The binding site on alkaline shock protein 23 from Anaerococcus poses a problem of mixed chemistry. Acidic and basic side chains lie among exposed hydrophobic groups and loop backbone, so a binder must cover nonpolar surface while finding partners for the polar groups it buries. Here an 88-residue helical minibinder is varied against that site. All structures and binding changes are computer predictions, and none comes from a laboratory measurement.

Target sequence: MTESYNNENFAGEVSEYVVSDKVLAKITKKVVDNVDGVLDLQGGFFDNLTSSFSSDEQSTSGISINQADKDSVVEAGIILEYGKRAEEVFRNLDKAIKNEVKNLTGINVKAVKVNIVDILTKEEFNKKQRQEEAKEKEM

Starting binder: NNDKKLPKDIAEKLLEAARDFAENGNEKGFFDMLDYAYEHMSDKLKKKFKILRKIAKEKLAATEPGSSVNFRVRQRILRAVRALLKAQ

In silico complex, binder last:
Amino acid sequence: MTESYNNENFAGEVSEYVVSDKVLAKITKKVVDNVDGVLDLQGGFFDNLTSSFSSDEQSTSGISINQADKDSVVEAGIILEYGKRAEEVFRNLDKAIKNEVKNLTGINVKAVKVNIVDILTKEEFNKKQRQEEAKEKEM
Amino acid sequence: NNDKKLPKDIAEKLLEAARDFAENGNEKGFFDMLDYAYEHMSDKLKKKFKILRKIAKEKLAATEPGSSVNFRVRQRILRAVRALLKAQ
């Protein structure tokens, strides 16, 4: 059924590979980072640019993977930019995630579920960032 | 050898100014504020900032001005610079 099993027709021992939830989440994160209309992933406040080049672990906050019974479902919580069309952003995410996961892993993602947890202007987003930074200073 | 540390309150004001420039889509102002902070960083931090600035320019050039992606990259740049300043 899945592409990870395509080359095996014999009962018993099967040559295969498995793609972990972490790998799928990492691929999904890179895709989401290039889709217009997404201000950030839910819980992405601590993401920064140096994570990529300093070899620090990249956050996949806001992404949830479910791989049950040959089904791969990708869930993403996002903050939508005010003025962007939710349906268009969703369709772009759905297409891009499915294509990239298929291209890199051979897995057909059954569903992409996007949870729009907030809609903010850039100004409102910056205001929230200032508030979070102020809380860190009080510590 | 003359390692100078940017005073914390001035560094914060520079980063807030950069954030305001990012909000308004002003790339020149954004980098001007970061470059001013660079002039006052320690030598150790200057090396890290040069790498970060090169990556930042490349990533921003690959994005469309005014897009959500461009804005998100600028937010990540600001967070990275803030982390560098906290480390000095």
């Amino acid at each position: 059924m899945t592409e990870s099993y395509n080359n095996e027709n014999f009962a018993g021992e099967v040559s295969e590979y498995v793609v972990s939830d972490k790998v799928l989440a990492k691929i999904t994160k890179k895709v989401v980072d290039n889709v217009d209309g997404v201000l950030d992933l839910q819980g992405g406040f601590f993401d920064n640019l140096t994570s990529s080049f300093s070899s620090d672990e990249q956050s996949t906050s806001g992404i949830s993977i479910n791989q049950a019974d040959k089904d791969s479902v990708v869930e993403a919580g996002i903050i939508l930019e005010y003025g962007k069309r939710a349906e268009e952003v969703f369709r772009n995410l759905d297409k891009a995630i499915k294509n990239e996961v298929k291209n890199l892993t051979g897995i057909n993602v059954k569903a992409v579920k996007v949870n729009i947890v907030d809609i903010l202007t850039k100004e409102e987003f910056n205001k929230k960032q200032r508030q979070e930074e102020a809380k860190e200073k009080e510590m | 050898n003359n390692d100078k540390k940017l005073p914390k309150d001035i560094a914060e004001k520079l980063l807030e100014a950069a954030r305001d420039f990012a909000e308004n889509g002003n790339e020149k102002g954004f980098f001007d504020m970061l470059d001013y902070a660079y002039e006052h960083m320690s030598d150790k931090l200057k090396k890290k900032f040069k790498i970060l600035r090169k990556i930042a320019k490349e990533k921003l050039a690959a994005t469309e001005p005014g897009s959500s992606v461009n804005f998100r990259v600028r937010q990540r740049i600001l967070r990275a610079v803030r982390a560098l300043l906290k480390a000095q």

Binder helix 4 runs through the center of the site, with helix 1 beside target Arg130 and helix 3 against target Leu49 and Phe53. Substitutions are always in the binder, and each variant is built on and compared with the best design so far.

The first variant combines Asp20Glu, Arg76Gln, Ile77Thr and Ala80Gly. Asp20 pairs with target Arg130, Arg76 pairs with target Asp33 but lies near Lys29, Ile77 grazes target Leu49, and Ala80 rests on target Asn48, Leu49 and Thr50. The modelled interface improves, and all four substitutions are kept. Gln76 hydrogen-bonds to target Asp33 and Asp47, while binder Glu23 takes over the salt bridge to Arg130. Relief of repulsion from Lys29 may help, although no substitution is isolated.

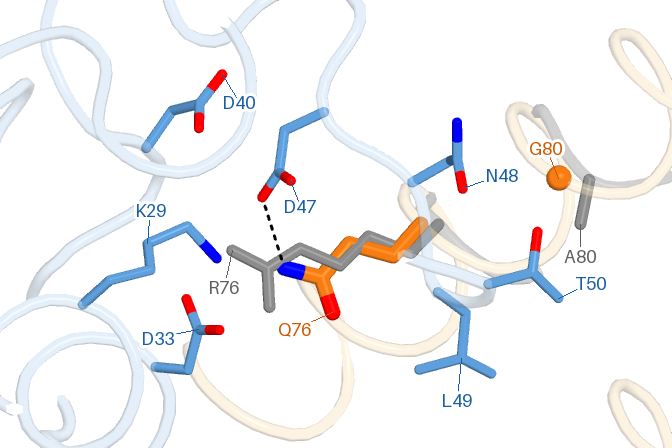
Arg76Gln and Ala80Gly near target Lys29, Asp33 and Asp47 through Thr50, with old side chains gray, new ones orange and target residues blue. Throughout, dashed lines are the polar contacts of just the one model drawn; some don't hold up in repeat predictions, and the text doesn't count them.

Glu23Ser and Phe71Ile alter a glutamate bonded to target Asn126 and Arg130 and a ring nestled among target Leu39, Lys122, Phe125 and Asn126. This variant underperforms badly in silico. It cannot be placed reliably on the target, so its contacts are unknown, but isoleucine may be too small for the pocket and serine cannot form the salt bridge.

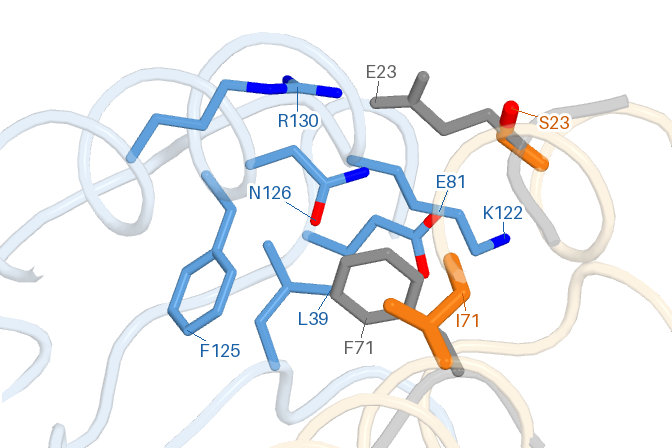
Phe71Ile and Glu23Ser laid onto the earlier design's pose, near target Leu39, Phe125, Asn126 and Arg130.

Glu23Met replaces the same glutamate, alongside Arg72Ala. Arg72 pairs with target Asp33, bonds to the Val32 backbone and lies across Val38 and Leu39. The modelled interface deteriorates sharply. Met23 rests on target Lys122 and Glu123, and Ala72 makes only glancing contact. Losing a salt bridge at both positions is a plausible cause.

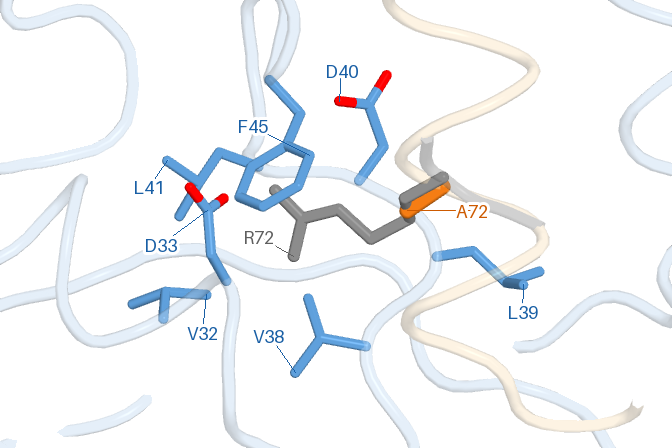
Arg72Ala beside target Val32, Asp33, Val38 and Leu39.

Glu16Leu, Ser67Asp, Gln75Lys and Leu84Tyr come next. Glu16 pairs with target Arg130, Ser67 skims target Asp36 and Lys122, Gln75 meets target Phe125 and Asn126, and Leu84 touches target Phe53. In silico, the combination underperforms by a wide margin. Lys75 bonds to target Asn126 and Gln129, but Leu16 and Tyr84 lose steady contact, and Asp67 brings negative charge near Asp36. Any of these could contribute.

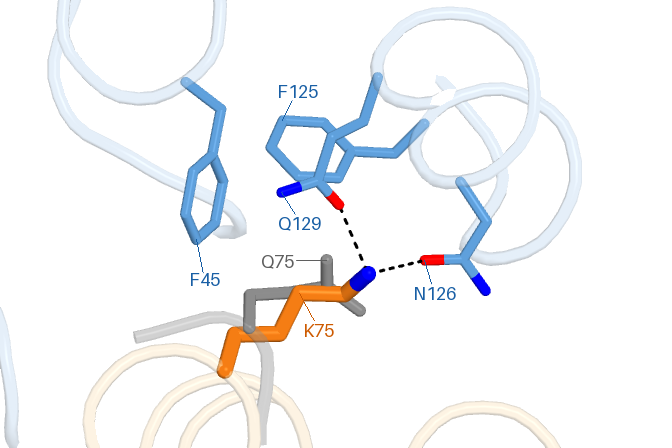
Gln75Lys near target Phe125, Asn126 and Gln129.

Arg19Met and Lys86Arg change two salt-bridging residues, paired with target Glu133 and Glu136 respectively. A large deterioration of the modelled interface follows. Met19 retains contact only with target Asn126, and Arg86 keeps its bridge but approaches target Lys137. The lost ion pair and the new repulsion are both possible reasons.

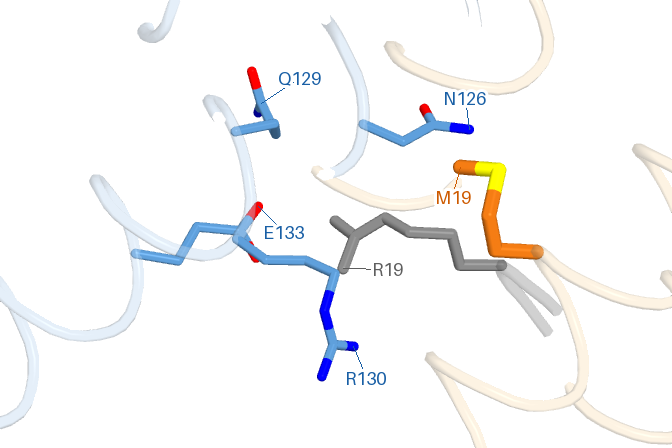
Arg19Met near target Asn126, Arg130 and Glu133.

In Gly80His with Leu84Met, the original glycine just reaches target Asn48 and the leucine lies against target Phe53. The pair underperforms in silico. His80 contacts Asn48, but Met84 does not hold the target, and binder Arg79 loses its bond to the target Asp47 backbone. Bulk at position 80 may disturb this loop.

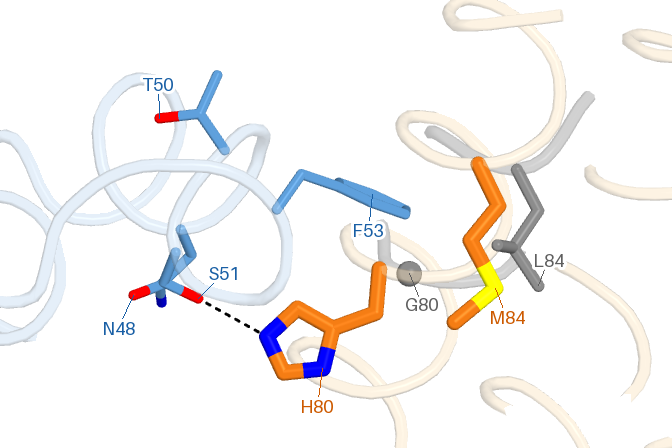
Gly80His and Leu84Met near target Asn48, Thr50 and Phe53.

Another variant carries Glu12Ser, Arg19Val, Glu23Lys and Arg79His. Glu12 touches target Lys137, and Arg19 and Glu23 pair with target Glu133 and Arg130. Arg79 pairs with target Asp40 and bonds to the backbone of Gly44, Phe45 and Asp47. The modelled interface deteriorates. All three salt bridges disappear, Ser12 loses contact, and His79 turns to target Phe46 and Glu133. Histidine probably lacks the reach and hydrogen-bond donors to hold the loop as arginine does.

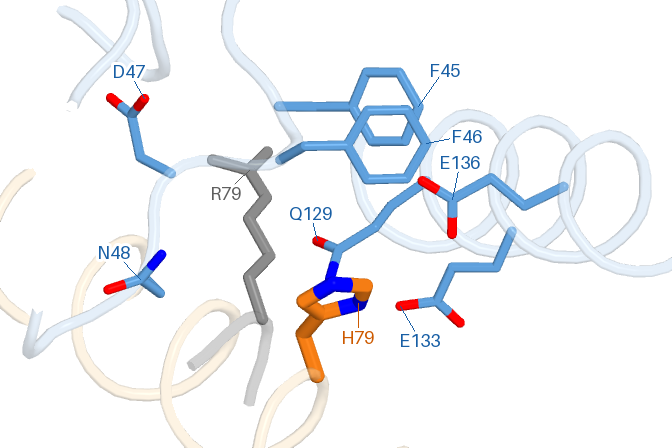
Arg79His among target Phe45, Phe46, Asp47 and Glu133.

Ile55Ala trims a side chain resting on target Leu49, and Ala83Leu enlarges one with no lasting target contact. Performance in silico is essentially unchanged, and neither is retained. Ala55 only brushes Leu49, Leu83 remains unengaged, and binder Lys59 gains a bridge to target Asp33. The isoleucine contact appears dispensable here.

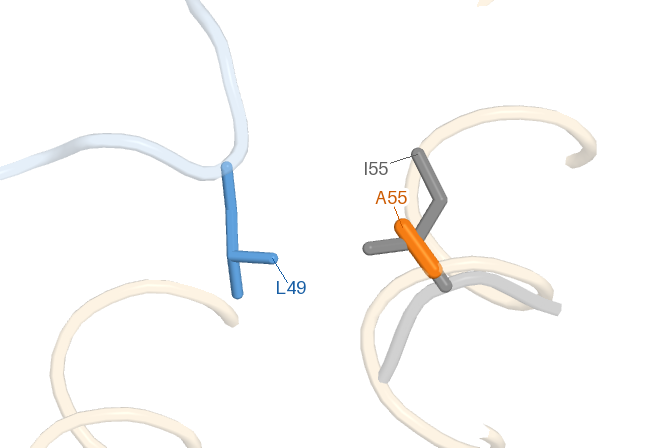
Ile55Ala beside target Leu49.

Ser67Thr, Gln75Phe, Leu84Met and Lys86Asp are tested together. The original residues respectively skim target Asp36, bond to target Asn126, touch target Phe53 and pair with target Glu136. The variant underperforms severely in silico. Thr67 meets Asp36 and Phe75 lies against target Phe125 and Gln129, but positions 84 and 86 disengage. The added packing apparently does not offset the lost interactions.

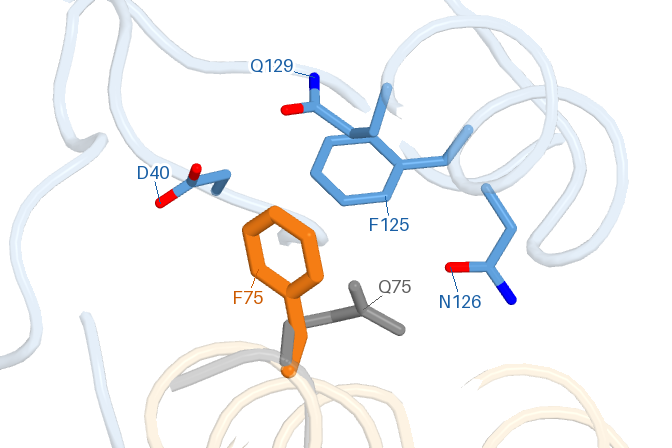
Gln75Phe near target Phe125, Asn126 and Gln129.

Glu16Lys reverses a charge paired with target Arg130, while Ser68Val removes a hydroxyl from a residue hydrogen-bonded to target Asp36, Gly37 and Glu81. The modelled interface deteriorates greatly, and no dependable binding arrangement emerges. Valine cannot replace the serine's side-chain bonds, and lysine could repel Arg130, so either may be responsible.

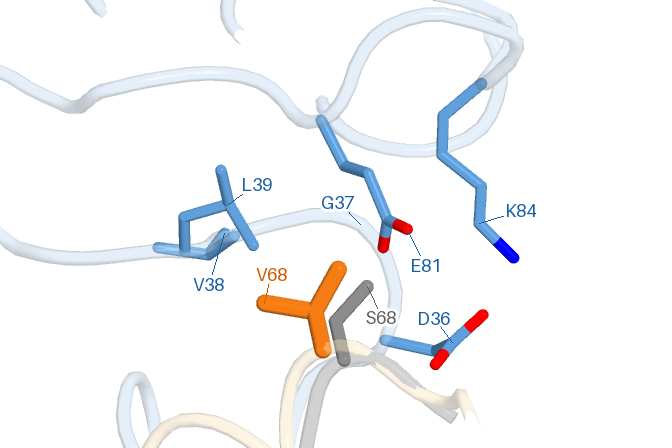
Ser68Val laid onto the earlier design's pose, near target Asp36, Gly37 and Glu81.

Ala11Lys changes a residue with no persistent target contact, and Ile55Asn changes one lying on target Leu49. This variant outperforms the best design so far in silico and replaces it. Neither new side chain engages the target steadily, and helix 1 loses some packing, so the contacts do not explain the gain.

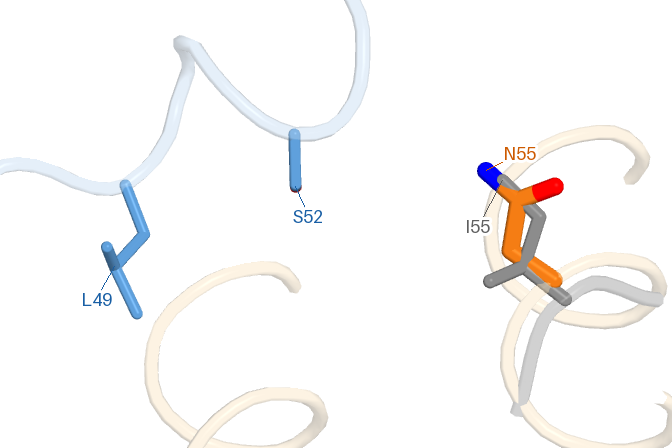
Ile55Asn near target Leu49 and Ser52.

Asn55Ile restores isoleucine at the now disengaged position, and Gln75Asn shortens a side chain that touches target Phe125 and bonds to Asn126. The modelled interface improves, and both are carried forward with Lys11. Ile55 and binder Lys59 meet target Leu49, binder Ile51 meets target Phe53, and Asn75 only skims Phe125 and Gln129. The shorter amide may let the binder settle more closely, but the two effects are not separated.

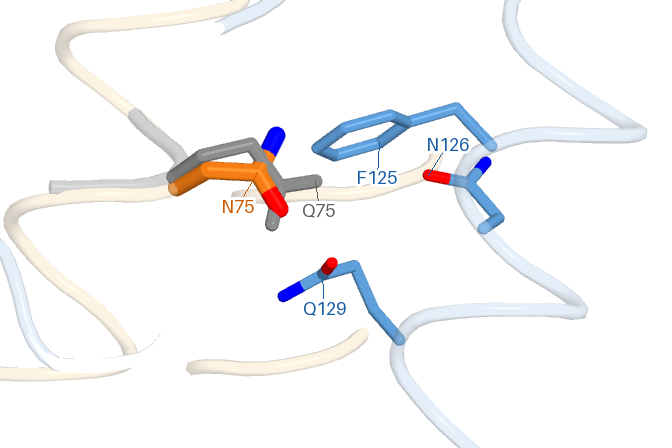
Gln75Asn near target Phe125, Asn126 and Gln129.

Ala56Ser is paired with Gln76Ser. Ala56 grazes target Leu49, whereas Gln76 bonds to target Asp33, Asp47 and the Leu49 backbone. The result underperforms heavily in silico. Ser56 still grazes Leu49, but Ser76 keeps only packing against that residue, and binder Arg79 loses backbone bonds to the target loop. Serine is probably too short to span the two aspartates.

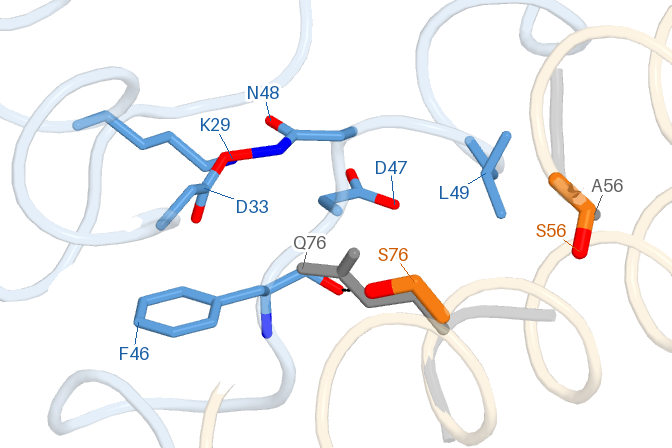
Gln76Ser and Ala56Ser near target Asp33, Asp47 and Leu49.

Glu23Asp and Leu52Val each remove one carbon. Glu23 contacts target Asn126 and Arg130, and Leu52 spans target Leu49 and Phe53. The modelled interface nevertheless deteriorates steeply. Asp23 keeps the salt bridge and bonds to Asn126, while Val52 reaches only Phe53. The lost Leu49 contact may matter, though it seems small for such a decline.

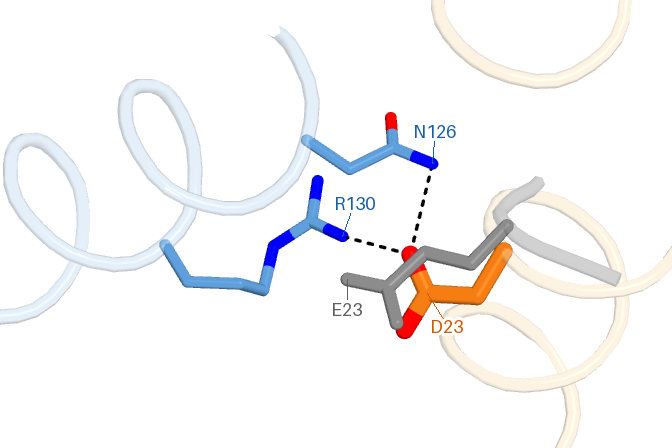
Glu23Asp beside target Asn126 and Arg130.

Phe71Leu, Gly80Arg, Arg82Val and Lys86Asn are combined. Phe71 occupies the pocket by target Leu39 and Phe125, Gly80 skims target Asn48 through Thr50, Arg82 contacts target Glu133 and pairs with Glu136, and Lys86 now has no stable partner. The variant underperforms drastically in silico, with no trustworthy placement. An underfilled pocket, crowding at position 80 and a lost salt bridge are all candidate causes.

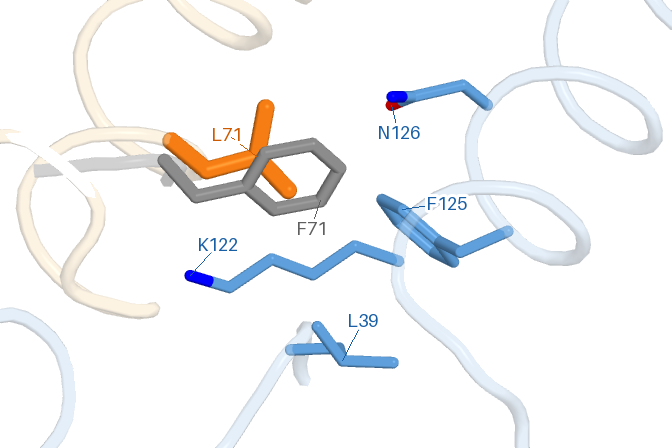
Phe71Leu among target Leu39, Lys122, Phe125 and Asn126.

Asn75Gln and Gln76Arg restore two starting residues. Asn75 lightly touches target Phe125 and Gln129, and Gln76 bonds to target Asp33 and Asp47. The modelled interface deteriorates. Gln75 regains its bond to target Asn126, and Arg76 pairs with target Asp33, Asp40 and Asp47, but it again approaches Lys29, and binder Arg72 loses its own bridge to Asp33. Competition among positive charges may outweigh the added ion pairs.

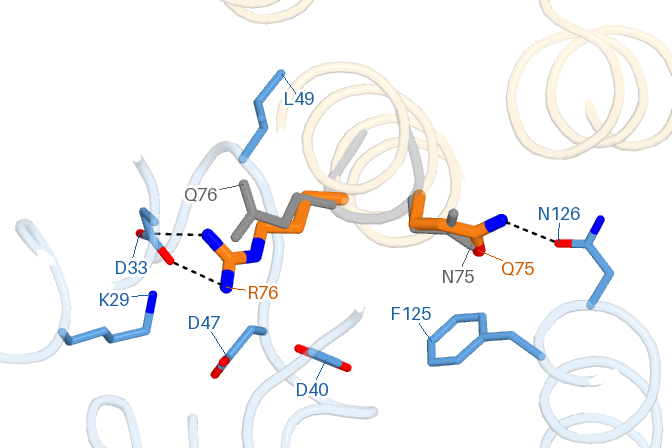
Gln76Arg and Asn75Gln near target Lys29, Asp33, Asp47, Phe125 and Asn126.

The best design overall is the one obtained with Asn55Ile and Gln75Asn. It differs from the start by Ala11Lys, Asp20Glu, Gln75Asn, Arg76Gln, Ile77Thr and Ala80Gly, outperforms it greatly in silico, and has a confidently predicted interface.

Final binder: NNDKKLPKDIKEKLLEAAREFAENGNEKGFFDMLDYAYEHMSDKLKKKFKILRKIAKEKLAATEPGSSVNFRVRNQTLRGVRALLKAQ

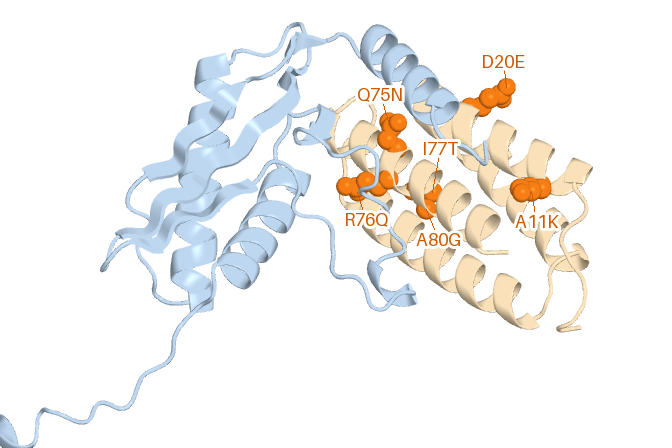
The final complex, with the target pale blue, the binder pale orange and side chains that differ from the start as orange spheres.

Because substitutions were tested in groups, preferences at single positions remain inferences. The predictions favor an interface carried by binder helix 4, with a small hydroxyl at Ser68 for target Asp36 and Glu81, an aromatic ring at Phe71 for the Leu39 and Phe125 pocket, and arginines at 72 and 79 that bond to both target aspartates and backbone. Neutral amides suit binder positions 75 and 76, short and long respectively, and position 80 is best kept small.

Around this core, the predictions favor binder Arg19, Glu23 and Arg82 opposite target Glu133, Arg130 and Glu136, and leucines at binder positions 52 and 84 for the hydrophobic patch around target Phe53. Position 55 is more tolerant. The changes to avoid are shrinking the central anchors, removing these charge pairs, and placing another positive charge at binder position 76 beside target Lys29, even when it adds salt bridges.